Student: The target is AF_0758, an uncharacterized protein from Archaeoglobus fulgidus. Its sequence, possibly just one domain, is: NTMTEDMKRSVMSQSLEQSFKKIQYIIHSVSFGEVPSQAVEIELQGGTLTLDKSDPEFIVAFVNYTETNPSNLPCGRVPNSVPLCINLSTGRLYTACTHTGYNFSACTLNHTIGKIVYRYKDWFLTLEAGSVFSKYSNQDYSKLLYEPRILYNATLSTPGKRFLVMTIPLLDGELSIGGSGRFRFVLNEGNSNVSLISVSNLGQDFNDAYVILRGTENKDAWCRFFERSGDVFNTTLDDTKTSYRRCSNSENAMASIKLSNVHEIIVIFRQVLFST

The starting design is a 92-residue minibinder: SDRYEIRVRTNDPTLARLIALEIQYLAYEMGYEVTIQIEGDEVRIRFRGDPDELEEFLDAIRYIAQRLAKQLAWFLGKPTPEITVTVHTEDS

A model of the two together, with the target as the first chain:
């Protein structure tokens, strides 16, 4: 009993945060084929680590505000998209635009991307959409520890052109471990859910594009990431006077960003499989 | 320390954007501050460091670019584009 409880908690949190950084790196390596499989050892120190395949959803929507029938949209210009009605307040998708207000026709891409969650008492570490967050259950906000792989630039050497590039891991398989001691799981490359979406010249058929994470406990941290101080995001995300949306509706658990005047969006979804 | 501009010619504008994303993340991981510009099929990275840091960064960039080119070509069913990496010193 030579270590104070505060010191023990500090060592624990540092160890687990570093473990999540390693997991983030391995997810990227496996998803891009550097290795087909890699084992991970982790000390859970009395907590639990689980894969939740039901949340969050990652949605990319190319919206036309005046078209009332989604079937009339040229969704062939958005590879693998489905013409649906989207409620921009909730992120919910419908087959027809006859529901509540804020419903608009869109060419939509929707994936349930999953998350892994470590829990110890009231402390949570979450990896979702390639990012790592820390949150305490008695707080409405979380801290972004390790950033996602998102590049957005509206001021490239071709003036007036804006683009967004994202690589998003789809987490699947099985992971449910907990207790004291060392635990082992394996990350494997997936091969059936890889999607590449490349869309250009959006303004001809669509008013705006939206990127939405739905079902996230980290909405405030996502919104702060989207609403950056500095040149990269502020010059690319706010120059139309269309601000980031503050994600304040707790019932929706949603973070979203509106992208106006975007010339090109490239999104790669790569499956990664957990096994024990 | 010197200022360098690393140029990655990809012969595929989509590949250039994907490589730029990974180079941004690589620089973050290595603790380097970089400025990235994309001009058509070419990624231009402004980097400040000593020659050993430049060599390390270039080796990592070449590795990442080759892997992404193969993966994108495989995904799209296309031949792997040639990647050329050059370095220019920024004087003044």
């Amino acid at each position: 009993n030579t270590m104070t409880e505060d010191m023990k908690r500090s060592v624990m949190s540092q160890s687990l945060e570093q473990s999540f950084k390693k997991i983030q790196y391995i997810i990227h390596s496996v998803s891009f084929g550097e290795v087909p499989s890699q084992a991970v050892e982790i000390e859970l120190q009395g907590g639990t680590l689980t894969l939740d395949k039901s949340d969050p959803e990652f949605i990319v929507a190319f919206v036309n505000y005046t078209e009332t029938n989604p079937s009339n949209l040229p969704c062939g210009r958005v590879p693998n998209s489905v013409p649906l009605c989207i409620n921009l307040s909730t992120g919910r998708l419908y087959t027809a635009c006859t529901h509540t207000g804020y419903n608009f026709s869109a060419c939509t891409l929707n994936h349930t991307i999953g998350k892994i969650v470590y829990r110890y008492k009231d402390w949570f570490l979450t990896l979702e959409a390639g990012s790592v967050f820390s949150k305490y259950s008695n707080q409405d906000y979380s801290k972004l520890l390790y950033e996602p792989r998102i590049l957005y630039n509206a001021t490239l050497s071709t003036p007036g052109k804006r683009f967004l590039v994202m690589t998003i891991p789809l987490l699947d398989g099985e992971l449910s471990i907990g207790g004291s001691g060392r635990f082992r799981f394996v990350l494997n490359e997936g091969n059936s859910n890889v999607s590449l979406i490349s869309v250009s010249n959006l303004g001809q058929d669509f008013n705006d594009a939206y990127v939405i994470l739905r079902g996230t406990e980290n909405k405030d941290a996502w919104c702060r990431f989207f609403e950056r101080s500095g040149d990269v995001f502020n010059t690319t995300l706010d120059d139309t006077k269309t601000s980031y949306r503050r994600c304040s509706n707790s019932e929706n658990a949603m973070a979203s960003i509106k992208l106006s005047n975007v010339h090109e969006i490239i999104v790669i979804f790569r499956q990664v499989l957990f096994s024990t | 320390s010197d200022r360098y501009e690393i140029r990655v010619r990809t012969n595929d504008p989509t590949l250039a954007r994907l490589i730029a994303l990974e180079i941004q993340y690589l620089a973050y991981e290595m603790g380097y501050e970089v400025t990235i510009q994309i001009e058509g099929d070419e990624v231009r990275i402004r980097f400040r460091g000593d020659p050993d840091e430049l060599e390390e960064f270039l080796d990592a960039i070449r590795y990442i670019a080759q892997r992404l080119a193969k993966q994108l070509a495989w995904f799209l069913g296309k031949p792997t584009p040639e990647i050329t990496v050059t370095v220019h010193t920024e004087d003044s």

What does the site look like?

Tutor: It combines a target helix, running through K21, H28 and F32, with several strands and loops. The binder's first helix lays L18 and L21 against hydrophobic target residues such as L151, V165 and I268, while its R17 forms a salt bridge with the target's E264. Its second strand runs beside the target's S157, and its second helix meets the target's F32. All the structures and outcomes here express how a predictive model sees the interface, and none is a laboratory measurement.

Student: What does A20→Y do in the binder's first helix?

Tutor: By the model, this mutant is less likely to bind than the starting design, which remains the current lead. A20 only grazes the target's L151, and with tyrosine there the binder cannot be placed reliably. The ring may be too bulky, but there are no dependable contacts to confirm that.

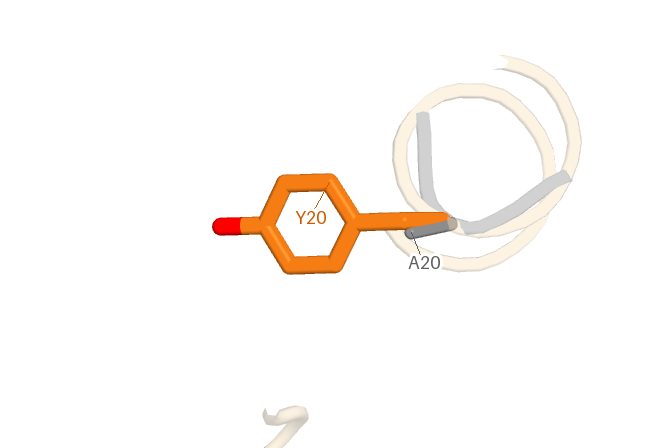
A20→Y is shown with the old binder laid onto the new pose, the old side chain gray and the new one orange; target residues, blue in close-ups, are too distant to appear. Throughout, dashed lines are the polar contacts of just the one model drawn; the text follows the consensus of the predictions, so the two can differ.

Student: And Q71→V, in the second helix?

Tutor: The predicted chance of binding falls, so the mutation is dropped. Q71 rests against the target's F32 and hydrogen-bonds to its backbone, whereas the mutant has no trustworthy pose. Valine's short side chain cannot make that bond and suits helices poorly, and either could matter.

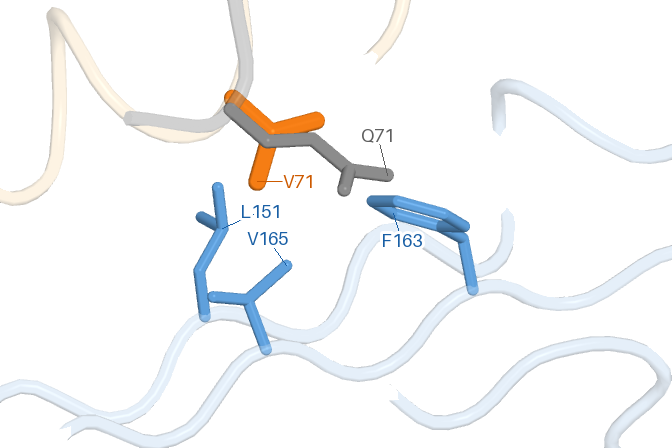
Q71→V is shown with the old binder laid onto the new pose, near target residues L151, F163 and V165.

Student: What about Q71→R?

Tutor: The model finds this mutant more likely to bind, and it becomes the current lead. Arginine gives up the backbone hydrogen bond but stays against the target's F32 and forms a salt bridge with its E189. That pairing plausibly outweighs both the like charge of the target's nearby R270 and a lost hydrogen bond from binder Y25 to target K21.

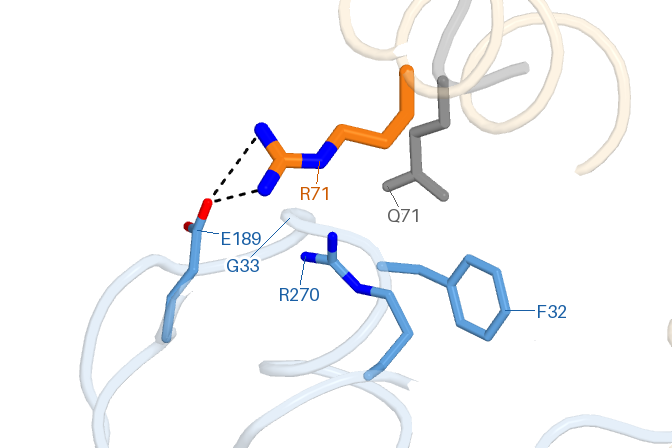
Q71→R is shown with target residues F32, G33, E189 and R270.

Student: How does T14→E fare in the first helix?

Tutor: It is about as likely to bind as the current lead, by the model, so T14 stays. Glutamate touches the target's L196 just as threonine does, and its charge finds no partner. Elsewhere, the binder's Y25 and Y28 gain hydrogen bonds while its Q24 loses its hold on the target's I150, Y152 and N153, perhaps an even trade.

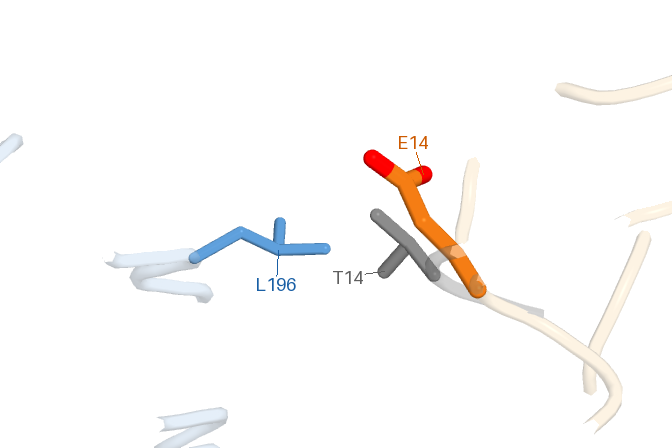
T14→E is shown beside target residue L196.

Student: And T14→Y?

Tutor: Binding becomes less likely in the prediction, and the current lead stands. Tyrosine leaves the target's L196 to lie against S198 and I266, hydrogen-bonding to S198. The binder's I36 gains a backbone bond with the target's L156, while the binder's Q24 loses the same contacts as with glutamate. These mixed changes don't clearly explain the decline.

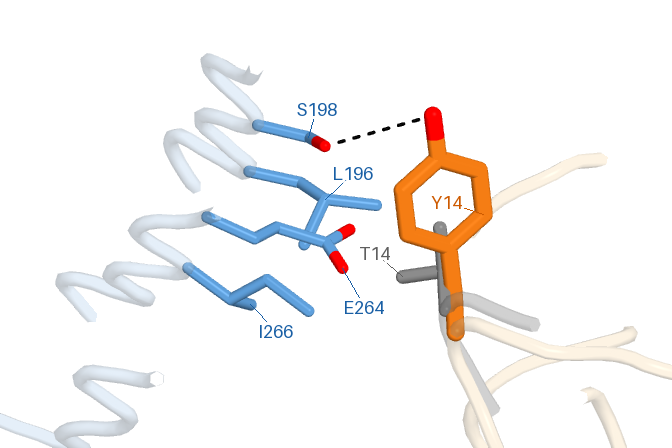
T14→Y is shown with target residues L196, S198, E264 and I266.

Student: What happens with E39→H, on the second strand?

Tutor: The modelled likelihood of binding hardly moves, and E39 is kept. Either side chain leans on the target's S157, which suggests that the negative charge is dispensable. The binder's L68 and R71 slip off the target's F32, with no evident net cost.

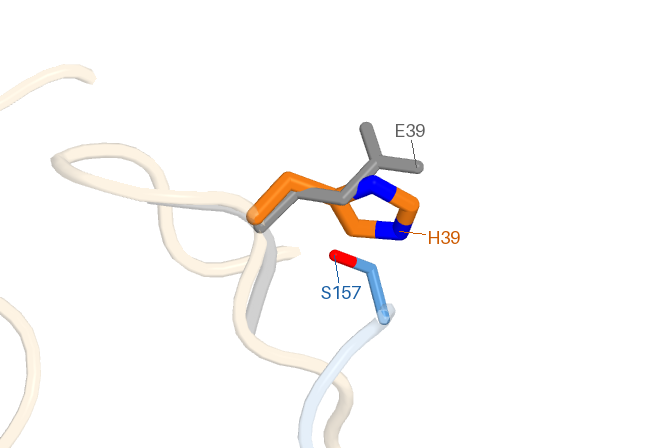
E39→H is shown beside target residue S157.

Student: What does T14→W do?

Tutor: It makes the design more likely to bind, by the model, and joins R71 in the current lead. Tryptophan keeps threonine's contact with the target's L196 and extends across I197, S198 and I266. The binder's F75 also reaches the target's F32. The broad indole ring may cover this largely hydrophobic patch more fully than tyrosine, which reaches I266 but lets go of L196.

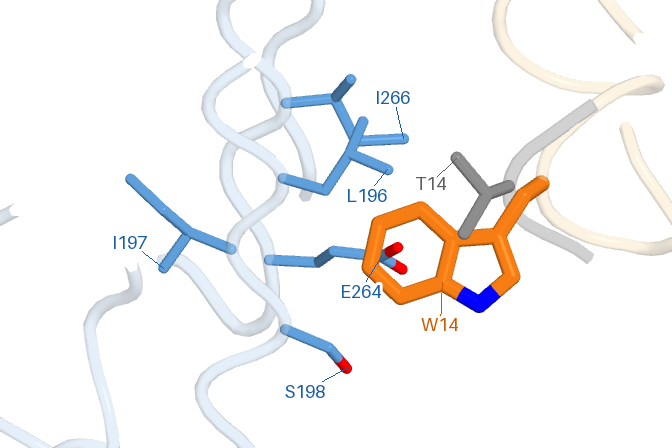
T14→W is shown with target residues L196, I197, S198, E264 and I266.

Student: How about I38→R, on the second strand?

Tutor: That mutant is far less likely to bind, by the model, and is set aside. I38 pairs its backbone with the target's T155 and S157 and tucks its side chain against L156 and F163. With arginine, no convincing arrangement emerges. A long, charged side chain probably fits badly on that nonpolar surface.

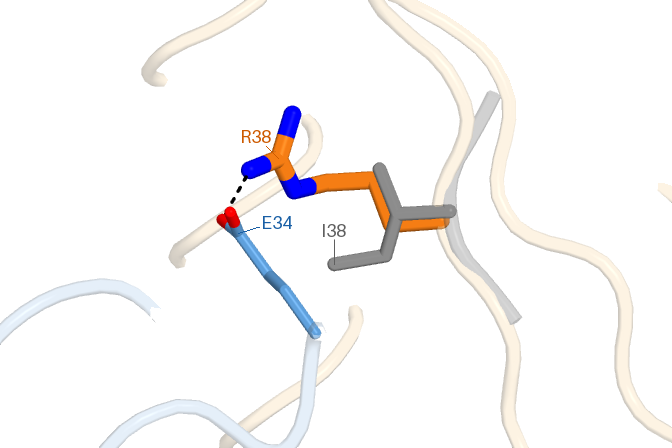
I38→R is shown with the old binder laid onto the new pose, near target residue E34.

Student: And R17→H/I38→L, changing the first helix and second strand together?

Tutor: The model rates binding far less likely, so neither is carried forward. In the current lead, R17 forms a salt bridge with the target's E264 and lies along F163 and I266, while the binder's I38 sits at the strand pairing. The mutant's placement is too uncertain to read contacts from. Histidine is shorter than arginine and mostly neutral, and leucine branches differently from isoleucine, so either or both could be responsible.

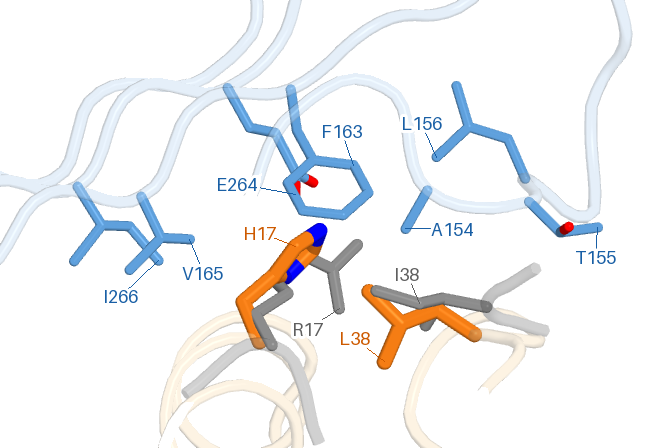
R17→H/I38→L is shown with target residues including T155, L156, F163, E264 and I266.

Student: What about L68→I, in the second helix?

Tutor: Predicted binding is about as likely as before, and the current lead is unchanged. Leucine touches the target's F32, whereas isoleucine makes no lasting contact. The binder's R71 loses its salt bridge but also moves away from the target's R270, and the binder's Y25 gains hydrogen bonds to the target's K21 and E147. These shifts may cancel out.

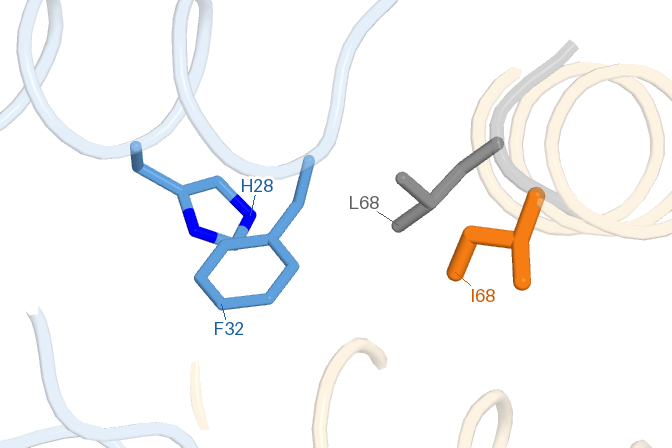
L68→I is shown with target residues H28 and F32.

Student: How does Q37→V/L68→F do, in the second strand and second helix?

Tutor: This mutant is far more likely to bind, by the model, and both mutations enter the current lead. Where leucine meets only the target's F32, phenylalanine spreads over H28, S29, F32 and G33. Valine loses glutamine's hydrogen bond to the target's S157 but still touches it. The binder's R67 also gains hydrogen bonds to the target's Y25 and E34. An aromatic ring may fill the space along the target helix better, and valine generally favors strands, but the two contributions cannot be separated.

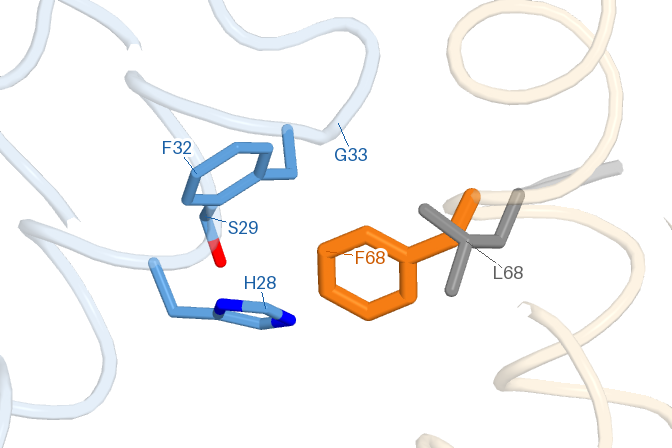
L68→F is shown with target residues H28, S29, F32 and G33.

Student: What does I38→Y do?

Tutor: The computed chance of binding drops sharply, so I38 stays. Tyrosine still touches the target's F163, but it leaves L156, and the backbone pairing shifts from T155 and S157 to A154. The binder's W14 and L18 also lose contact with the target's I266. The larger ring seems to displace the strand and disturb the first helix too.

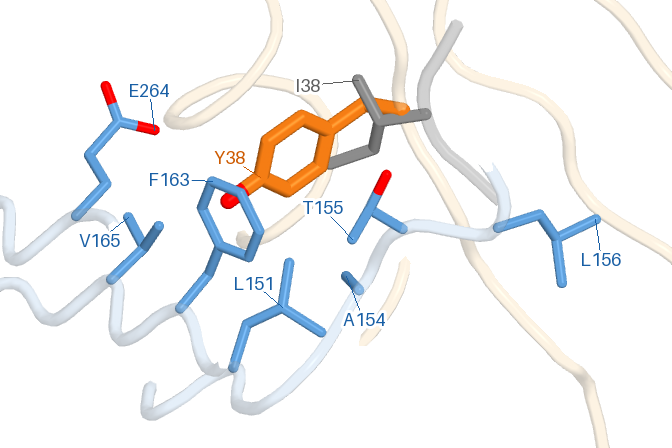
I38→Y is shown with target residues including A154, T155, L156 and F163.

Student: And I38→S?

Tutor: It too is far less likely to bind, by the model, and is not kept. Serine stays near the target's F163 but loses L156 and the backbone bonds to T155 and S157. Again the binder's W14 and L18 come off the target's I266. Those backbone bonds apparently depend on a well-fitting side chain to hold the strand in place.

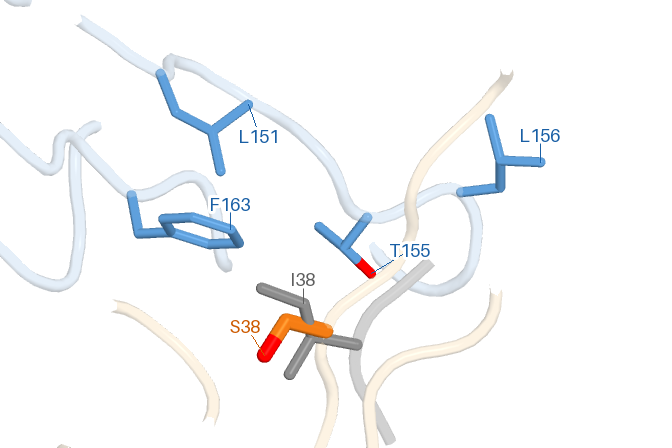
I38→S is shown with target residues L151, T155, L156 and F163.

Student: What about V34→N/R67→H, in a loop and the second helix?

Tutor: The model makes this mutant slightly more likely to bind, and it becomes the current lead. Asparagine keeps valine's backbone hydrogen bond to the target's N153 and adds a bond through its side chain. Histidine retains the backbone pairing with the target's E34 but loses arginine's bond to the target's Y25. The added loop bond may help, though neither mutation appears alone.

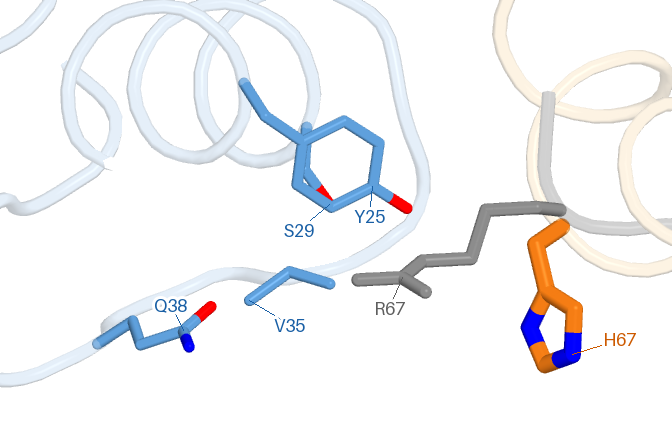
R67→H is shown with target residues Y25, S29, V35 and Q38.

Student: Which design ranks highest overall?

Tutor: The one carrying T14→W/V34→N/Q37→V/R67→H/L68→F/Q71→R, which by the model is far more likely to bind than the start and has a confidently predicted interface. Its sequence is: SDRYEIRVRTNDPWLARLIALEIQYLAYEMGYENTIVIEGDEVRIRFRGDPDELEEFLDAIRYIAQHFAKRLAWFLGKPTPEITVTVHTEDS

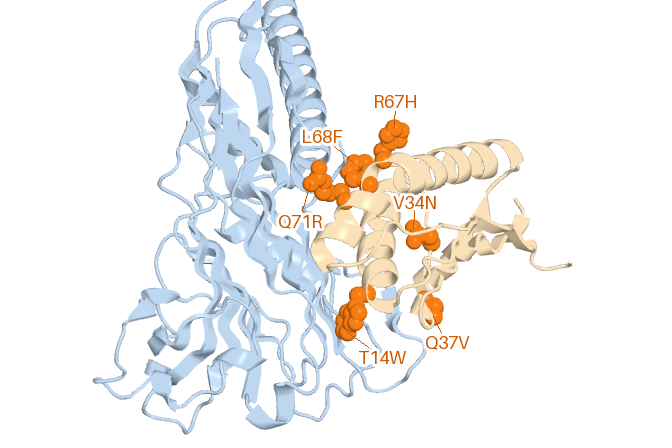
The whole final complex is shown with the target pale blue, the binder pale orange and the side chains that differ from the start as orange spheres.

Student: So what does this target want from a binder?

Tutor: On the binder's first helix, the predictions favor a hydrophobic face, with tryptophan at 14 and leucines at 18 and 21 covering the target's I266, I268, L151 and V165. Polar contacts border that face: the binder's R17 and E29 pair with the target's E264 and K21, and the binder's Q24 bonds to the target backbone around Y152.

On the second strand, they favor isoleucine at 38, seated against the target's L156 and F163 with the backbone pairing intact. On the second helix, they favor arginine at 71, within reach of the target's E189. Phenylalanine at binder position 68, against the target's H28 and F32, is favored together with valine at 37, and the binder's N34 and H67 jointly add a little.

They argue against tyrosine at binder positions 14 and 20, valine at 71 and, most strongly, arginine, tyrosine or serine at 38 or the combination R17→H/I38→L.